The binder in this story, a nanobody, covered a patch of a DNA-binding protein made up of a helix near the start of the chain, neighboring strands and a loop.

The target's sequence: MNKNDANMKKWMEENIIRGMDAHKITGQSRTAFVSSCNRGIIKPFVTLNLNSESTKPTHLYLKRDLLAYKDHLEQKKKK

The starting nanobody: QVQLQESGGGLVQAGGSLRLSCAASGTTSRIIVTGWYRQAPGKERELVAGISLNGIAFYADSVKGRFTISRDNAKNTVYLQMNSLKPEDTAVYYCAVYKLTDEARLKFDVYWGQGTQVTVSS

The predicted pose of the binder on its target:
């Protein structure tokens, strides 16, 4: 990110990953990804709580955080 | 729609401090990032600092260590604490918020404040 506000908006659109897609970036199964999140290993960039009565929160992630965790997992496999 | 009210600007001597506030009102429920930008005369507007709804902050290199961004979710207000101010920090400071408008497509709208002048004298 290195330009005016229009470029920041486009950067966010390209670098924020929906929670339902995040496991695809880390290379994990959905169950494994959820486990990593519940243990606090992967932290969301944004959490939206759209319904206070019963709905699960919406989580958005930064691609770079997900890729960093993927690299971490790949380092563990090499050992 | 979202309305932004900046405050806290003013005149300060070099080495001094100021705290800017950006209060959001209106339909604020899907604001995910708030940023502070600045524009000096004859220069392009540049990002100074930003903070996510979850409190994850990021800064321009030129202000790291001197400026701190924070948020108070109960008040829908974001603060920029500016310490060790320099004459080159002189600019109009603008608050901007990024509101998620289409979750499936990850589309955002941006809303801008009117700006607050910060002047740092030597």
């Amino acid at each position: 990110m290195n330009k005016n506000d229009a470029n920041m908006k486009k950067w966010m659109e390209e670098n924020i990953i929906r929670g339902m897609d995040a496991h695809k970036i880390t290379g994990q199964s959905r169950t494994a990804f959820v486990s990593s999140c519940n243990r606090g290993i992967i932290k969301p960039f944004v959490t939206l709580n759209l319904n206070s009565e019963s709905t699960k929160p919406t989580h958005l992630y930064l691609k770079r955080d997900l890729l960093a965790y993927k690299d971490h997992l790949e380092q563990k496999k090499k050992k | 729609q979202v309305q932004l009210q900046e405050s806290g600007g003013g005149l300060v001597q070099a080495g001094g401090s100021l705290r800017l506030s950006c209060a959001a009102s209106g339909t604020t429920s899907r604001i995910i990032v708030t940023g502070w930008y600045r524009q000096a005369p004859g220069k392009e507007r540049e990002l100074v600092a930003g903070i996510s709804l979850n409190g994850i902050a990021f800064y321009a290199d030129s202000v790291k260590g001197r400026f701190t961004i924070s948020r108070d979710n109960a008040k829908n207000t974001v603060y920029l604490q500016m310490n060790s101010l320099k004459p080159e920090d002189t600019a109009v400071y603008y608050c901007a918020v990024y509101k998620l408008t289409d979750e499936a497509r990850l589309k955002f709208d941006v809303y801008w404040g009117q700006g607050t002048q910060v002047t740092v004298s030597s």

Residues are numbered straight along each chain, with no antibody scheme. Nothing was measured in a lab: every structure and outcome was predicted by computer. Each step mutated the reference, the best design up to that point.

The first step combined Arg30Lys and Ala104Lys. In CDR1, Arg30 had rested on target Leu50, while in CDR3 the backbone of Ala104 had hydrogen-bonded to target Arg18. Looking at this pair, the predicted verdict on binding was neutral. Lys30 only grazed target Leu48, and Lys104 kept the bond, which needed no particular side chain.

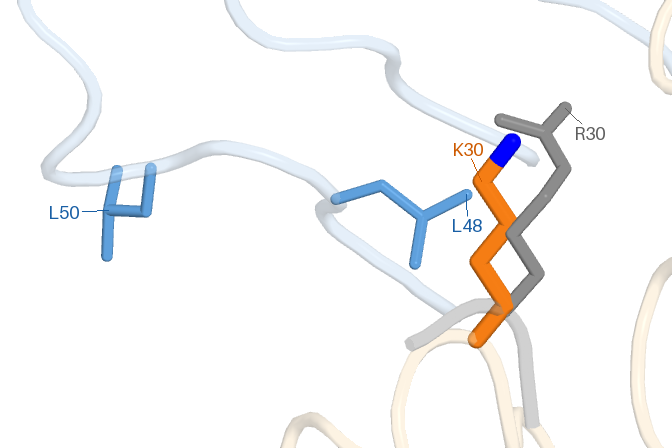
Arg30Lys near target Leu48 and Leu50, with the old side chain gray, the new one orange and target residues blue. Throughout, dashed lines are the polar contacts of just the one model drawn; only those that persist from model to model count as bonds in the text.

Next came Arg30Ile, again replacing the contact with Leu50, and Glu103Tyr, where the glutamate had lain against target Thr58. What they did to predicted binding was leave it about as it was. Ile30 moved to target Leu48, and Tyr103 spread over target Arg18, Leu50, Thr58 and Leu60. Touching more surface brought no clear gain.

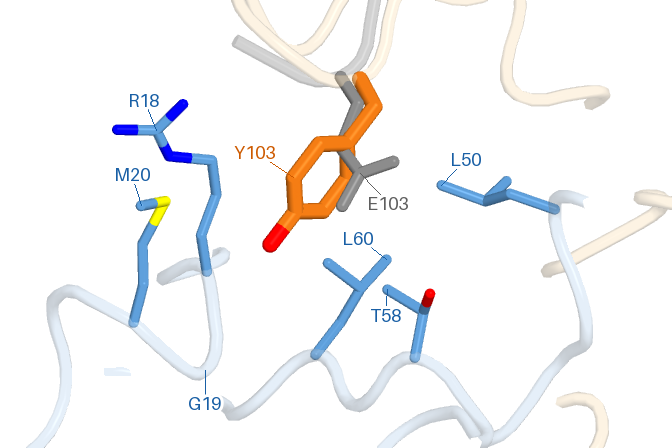
Glu103Tyr among target Arg18, Leu50, Thr58 and Leu60.

Let's talk about Glu103Asp, which shortened that acid beside Thr58. It hardly changed modelled binding. The aspartate settled on target Leu50 instead, suggesting that the original contact mattered little.

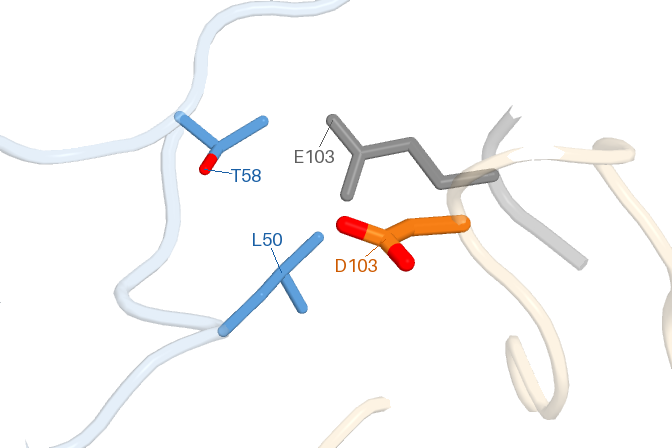
Glu103Asp beside target Leu50 and Thr58.

The binder was then altered by Tyr98Met and Asp109Glu. Tyr98 had covered Met8, Lys9 and Met12 on the target helix; Asp109 had no steady partner. The predicted grip stayed much the same. Met98 kept both methionines but lost Lys9, Glu109 remained unpaired, and the pose shifted. A flexible hydrophobic chain could apparently stand in for the ring.

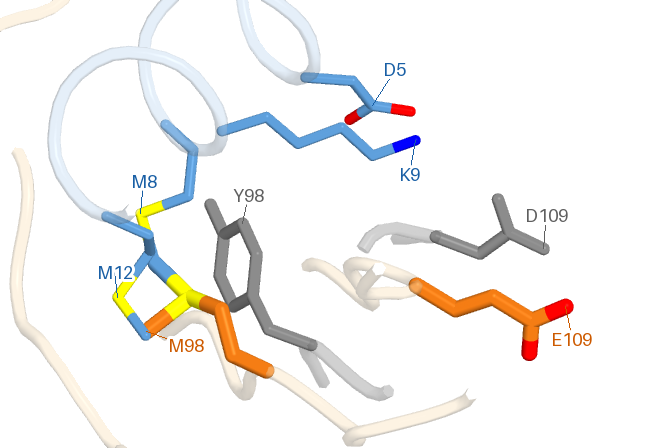
Tyr98Met and Asp109Glu, with target Asp5, Met8, Lys9 and Met12.

The next mutant carried Asn54Leu and, at the unpaired aspartate, Asp109Leu. In CDR2, Asn54 had lain along the target strand, hydrogen-bonding to the backbone of Pro44 and to both backbone and side chain of Thr47. Predicted binding was diminished. Leu54 still covered that stretch, but its hydrocarbon side chain could make none of those bonds, the likeliest cost. Leu109 found no partner.

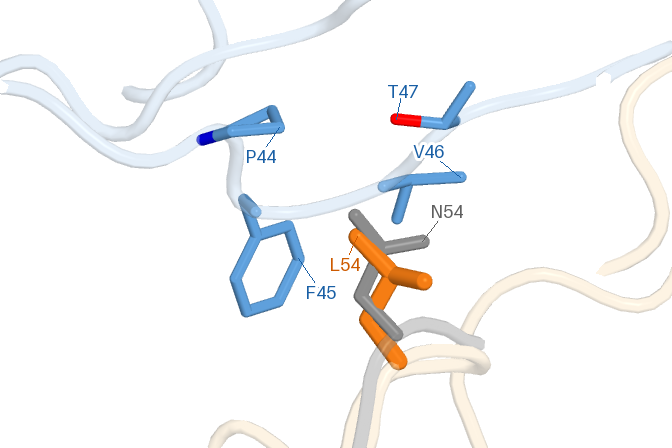
Asn54Leu along target Pro44, Phe45, Val46 and Thr47.

Arg30Leu, Glu103Ile and Leu106Asp followed, at positions that had touched target Leu50, Thr58, and Ile16 with Arg18, respectively. Looking at the trio, the computed verdict was unfavorable. Ile103 reached target Leu50, Thr58 and Leu60, but Leu30 made only glancing contacts, and Asp106 merely brushed target Glu13 and Arg18. An acid near Glu13 may have been repelled, though no mutation was tested alone.

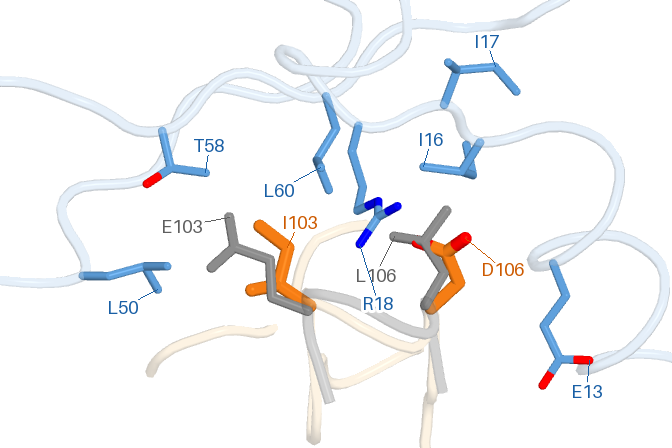
Glu103Ile and Leu106Asp, with target Glu13, Ile16, Arg18, Leu50, Thr58 and Leu60.

Then came Asn54Met, Tyr98Phe and Lys107Asn, replacing the strand-bonding asparagine, the tyrosine on the helix, and a lysine that had skimmed target Glu13. What they did to predicted binding was weaken it. Met54 made no hydrogen bonds, Phe98 lost target Lys9, and Asn107 had no steady contact. Two different hydrophobic replacements now pointed to the value of Asn54's amide.

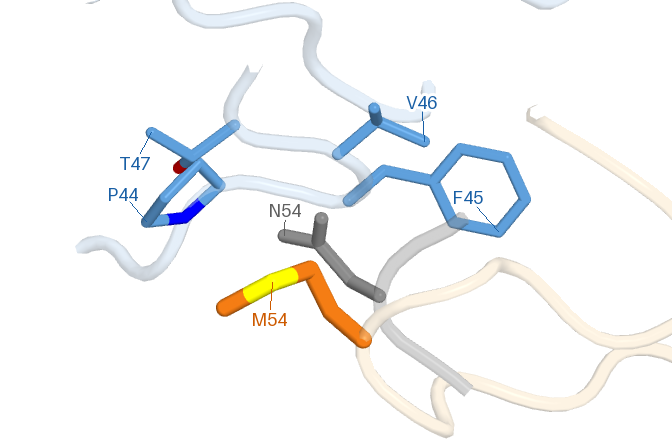
Asn54Met against target Pro44, Phe45, Val46 and Thr47.

Let's turn to Ile32Val, Ser52Thr and Leu53Arg. The binder's Ile32 and Leu53 had both leaned on target Val46 and Leu48, and its Ser52 had bonded to the backbone of target Phe45. Modelled binding was essentially unchanged. Val32 added target Met12 and Leu60, and Arg53 stayed on Leu48. Thr52 sat against Phe45 and Val46 without the bond, and Asn54 lost its bond to target Pro44. Gains and losses may have cancelled.

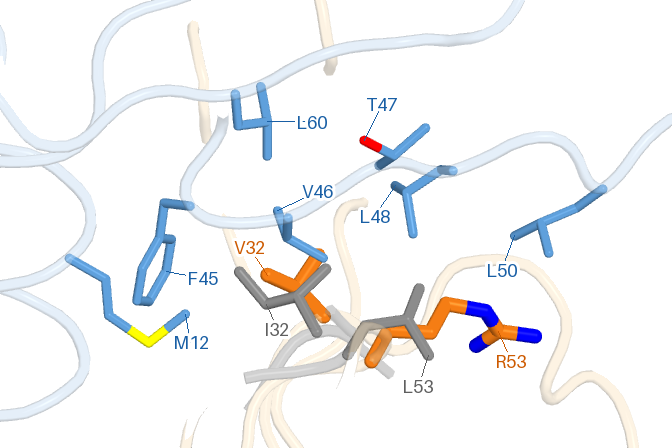
Ile32Val and Leu53Arg, with target Met12, Val46, Leu48 and Leu60.

The binder was next altered by Tyr98His, on the helix, and Phe108Leu. Phe108 had covered target Met12 and Glu13, with its backbone bonded to Lys9. The expected grip was about the same. His98 held target Met8 and Met12, while Leu108 covered Lys9, Met12 and Glu13, moving its backbone bond to Glu13. Moderately bulky side chains seemed sufficient here.

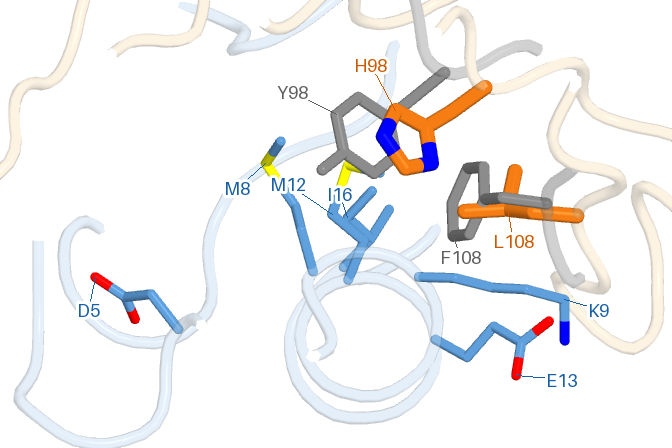
Phe108Leu and Tyr98His beside target Met8, Lys9, Met12 and Glu13.

Another mutant combined Val33Ile, Glu103Lys and Lys107Leu. Val33 had bridged target Met12 and Phase45's neighborhood of the strand, touching Phe45 itself; Glu103 had met target Thr58, and Lys107 had skimmed Glu13. Predicted binding was preserved. The pose shifted, Lys103 hydrogen-bonded to target Asn49, and Leu107 had no steady partner. Ile33 kept both contacts, so one extra carbon apparently fitted.

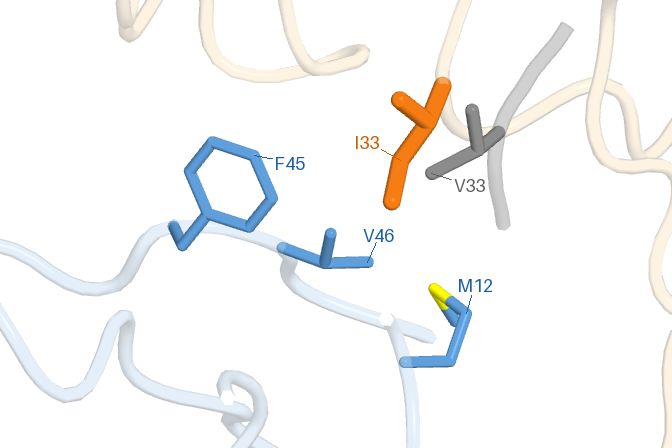
Val33Ile with target Met12, Phe45 and Val46.

Ile32Ala arrived with Thr101Val. Ile32 had lain on target Val46 and Leu48; Thr101 had no steady contact. Looking at these two, the predicted verdict was favorable, and this design became the reference. Ala32 touched only Val46, and Val101 still had no partner. Elsewhere, binder Leu100 reached target Leu48, Leu106 reached target Leu60, and framework Arg45 met target Met1. Less bulk at 32 may have let CDR3 settle closer, although Val101 could have shaped that loop too.

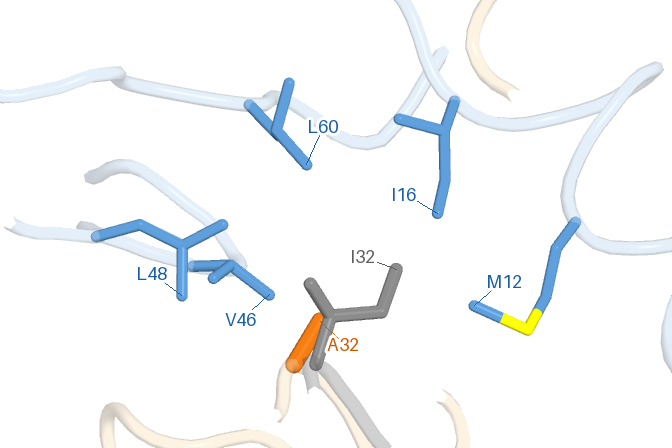
Ile32Ala among target Met12, Ile16, Val46, Leu48 and Leu60.

Glu103Asp was tried on this new reference, where the glutamate hydrogen-bonded to target Thr58. What it did to computed binding was leave it roughly as it was. Asp103 only brushed target Arg18 and Thr58, so the bond seemed dispensable.

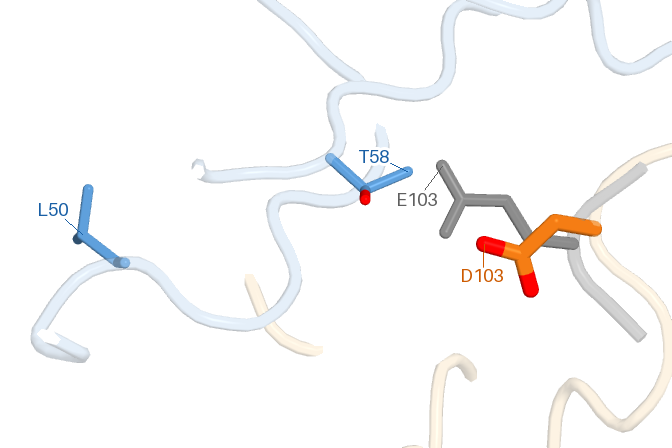
Glu103Asp near target Leu50 and Thr58.

Let's talk about Ser52His with Phe108Asn. The serine had bonded to target Phe45's backbone, and the phenylalanine had rested on target Met12. The pair hurt predicted binding badly. The complex could not be placed with confidence, so new contacts were unknown. A ring may have crowded the strand, or a small polar amide may have covered Met12 poorly.

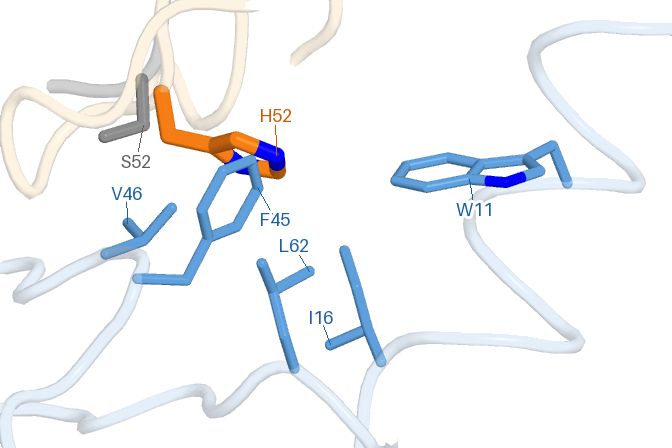
Ser52His, with the variant overlaid on the earlier design's pose, among target Trp11, Ile16, Phe45, Val46 and Leu62.

The binder was then altered by Ala32Ile, Val101Thr and Arg105Lys. Only Ala32 had a steady contact, with target Val46. The predicted grip loosened. Ile32 touched more, namely target Met12, Val46 and Leu48, while the other two stayed unengaged. This undid both earlier substitutions, supporting them as a pair without separating them.

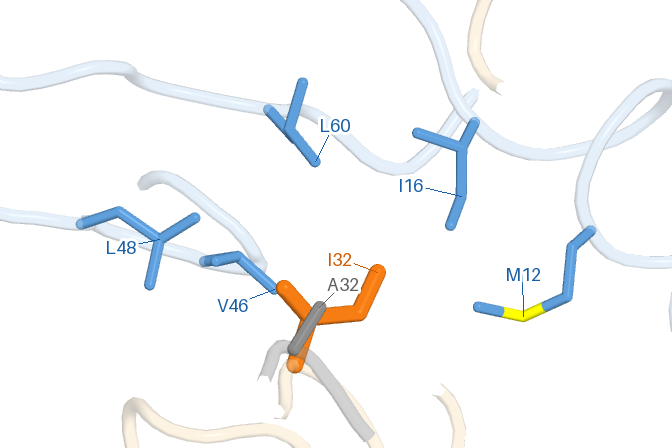
Ala32Ile among target Met12, Ile16, Val46, Leu48 and Leu60.

The following mutant carried Val33Thr and Ser52Tyr, at two positions that had touched target Phe45, with Val33 also on Met12. Modelled binding was diminished. Thr33 kept only Met12. Tyr52 lay on target Trp11 and Phe45 but lacked the backbone bond, and Asn54 lost its bond to target Pro44. Threonine at 52 had shed the same bonds harmlessly, so the ring's bulk or the new polarity at 33 seemed likelier causes.

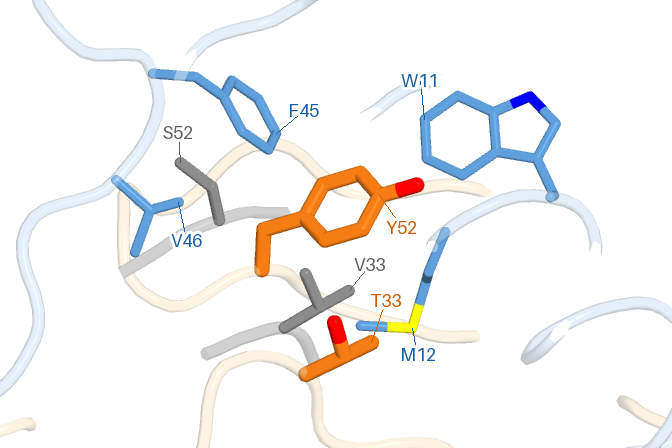
Ser52Tyr and Val33Thr, with target Trp11, Met12, Phe45 and Val46.

Glu103His came alone, replacing the glutamate bonded to target Thr58. Looking at this mutation, the predicted verdict was favorable, and it joined the reference. His103 nestled against target Arg18, Leu50 and Thr58, and binder Arg30 now rested on Leu50 and bonded to its backbone. The compact ring may have steadied this corner. Tyrosine had covered similar ground without benefit, though in a different design, so coverage alone did not explain it.

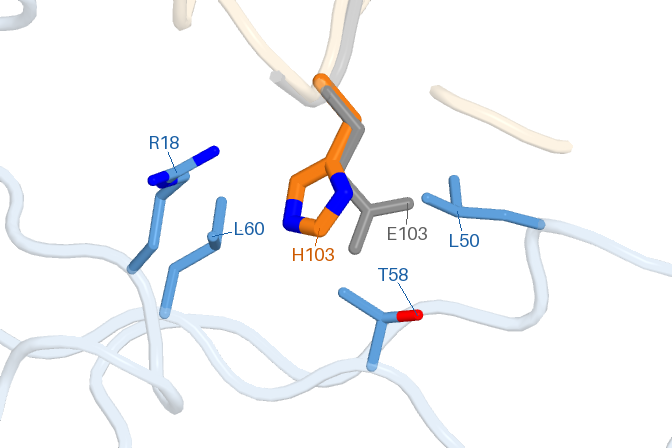
Glu103His among target Arg18, Leu50, Thr58 and Leu60.

Ser29His, Leu53Arg and Leu106Asn were made together. Ser29 had grazed target Leu48, Leu53 had skimmed target Val46 through Leu48, and Leu106 had lain on target Ile16, Arg18 and Leu60. What they did to predicted binding was strengthen it, and all three entered the reference. His29 reached target Asn51 and Ser52. Arg53 lay on Leu48 and bonded to the Thr47 backbone, while Asn106 bonded to the backbones of target Glu13 and Ile16. Unlike aspartate, asparagine can donate hydrogen bonds and carries no charge, which may have suited this spot, but the credit belonged to the trio.

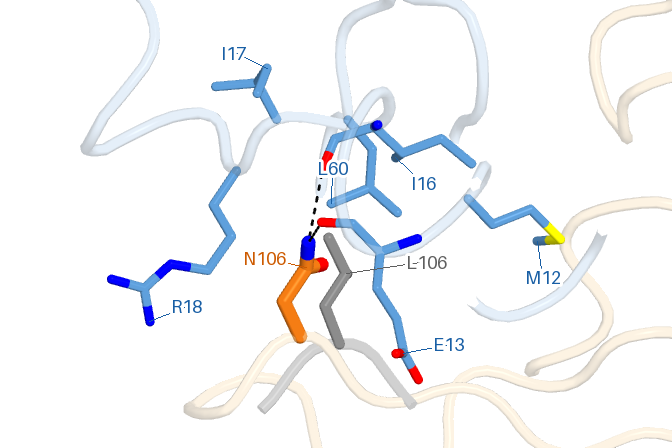
Leu106Asn with target Met12, Glu13, Ile16, Arg18 and Leu60.

Let's talk about Ala32Met, Val33Met and Lys107His. Ala32 had touched target Val46, Val33 had bridged Met12 and Phe45, and Lys107 by now formed a salt bridge with target Glu13. These mutations severely hurt predicted binding. Met32 reached Met12, Val46 and Leu60, and Met33 kept the valine's partners, but His107 lost the salt bridge and Arg53 lost its bond to target Thr47. Two long side chains may have wedged the surfaces apart, compounding the loss of charge.

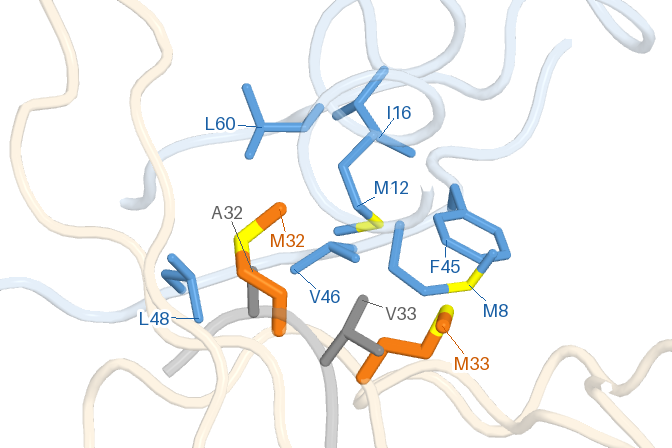
Ala32Met and Val33Met among target Met12, Phe45, Val46, Leu48 and Leu60.

The best design overall therefore carried Ser29His, Ile32Ala, Leu53Arg, Thr101Val, Glu103His and Leu106Asn. It was predicted to bind far better than the start, with a confidently modelled interface.

Its sequence: QVQLQESGGGLVQAGGSLRLSCAASGTTHRIAVTGWYRQAPGKERELVAGISRNGIAFYADSVKGRFTISRDNAKNTVYLQMNSLKPEDTAVYYCAVYKLVDHARNKFDVYWGQGTQVTVSS

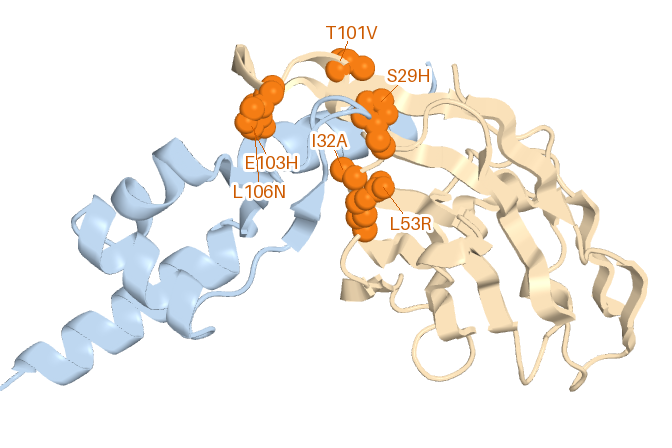
The whole final complex, with the target pale blue, the binder pale orange and side chains that differ from the start as orange spheres.

So what did this target want? Along its strand from Pro44 to Leu48, the predictions favored hydrogen-bonding partners: the binder's Asn54, a small Ser52, and Arg53. Over the target's Met8, Met12 and Phe45, they favored nonpolar cover, with valine or isoleucine at binder position 33, moderate bulk at 98 and 108, and only alanine at 32. Around the edges, they favored histidines at 29 and 103 and a neutral amide at 106, with binder Lys107 and Asp109 ending up paired with target Glu13 and Lys9.

Most mutations came in groups, so the warnings were inferences too. The predictions argued against hydrophobic replacements at 54, rings at 52, long side chains at 32 and an acid at 106. On this surface, they favored a close fit with satisfied backbone hydrogen bonds over simply adding bulk.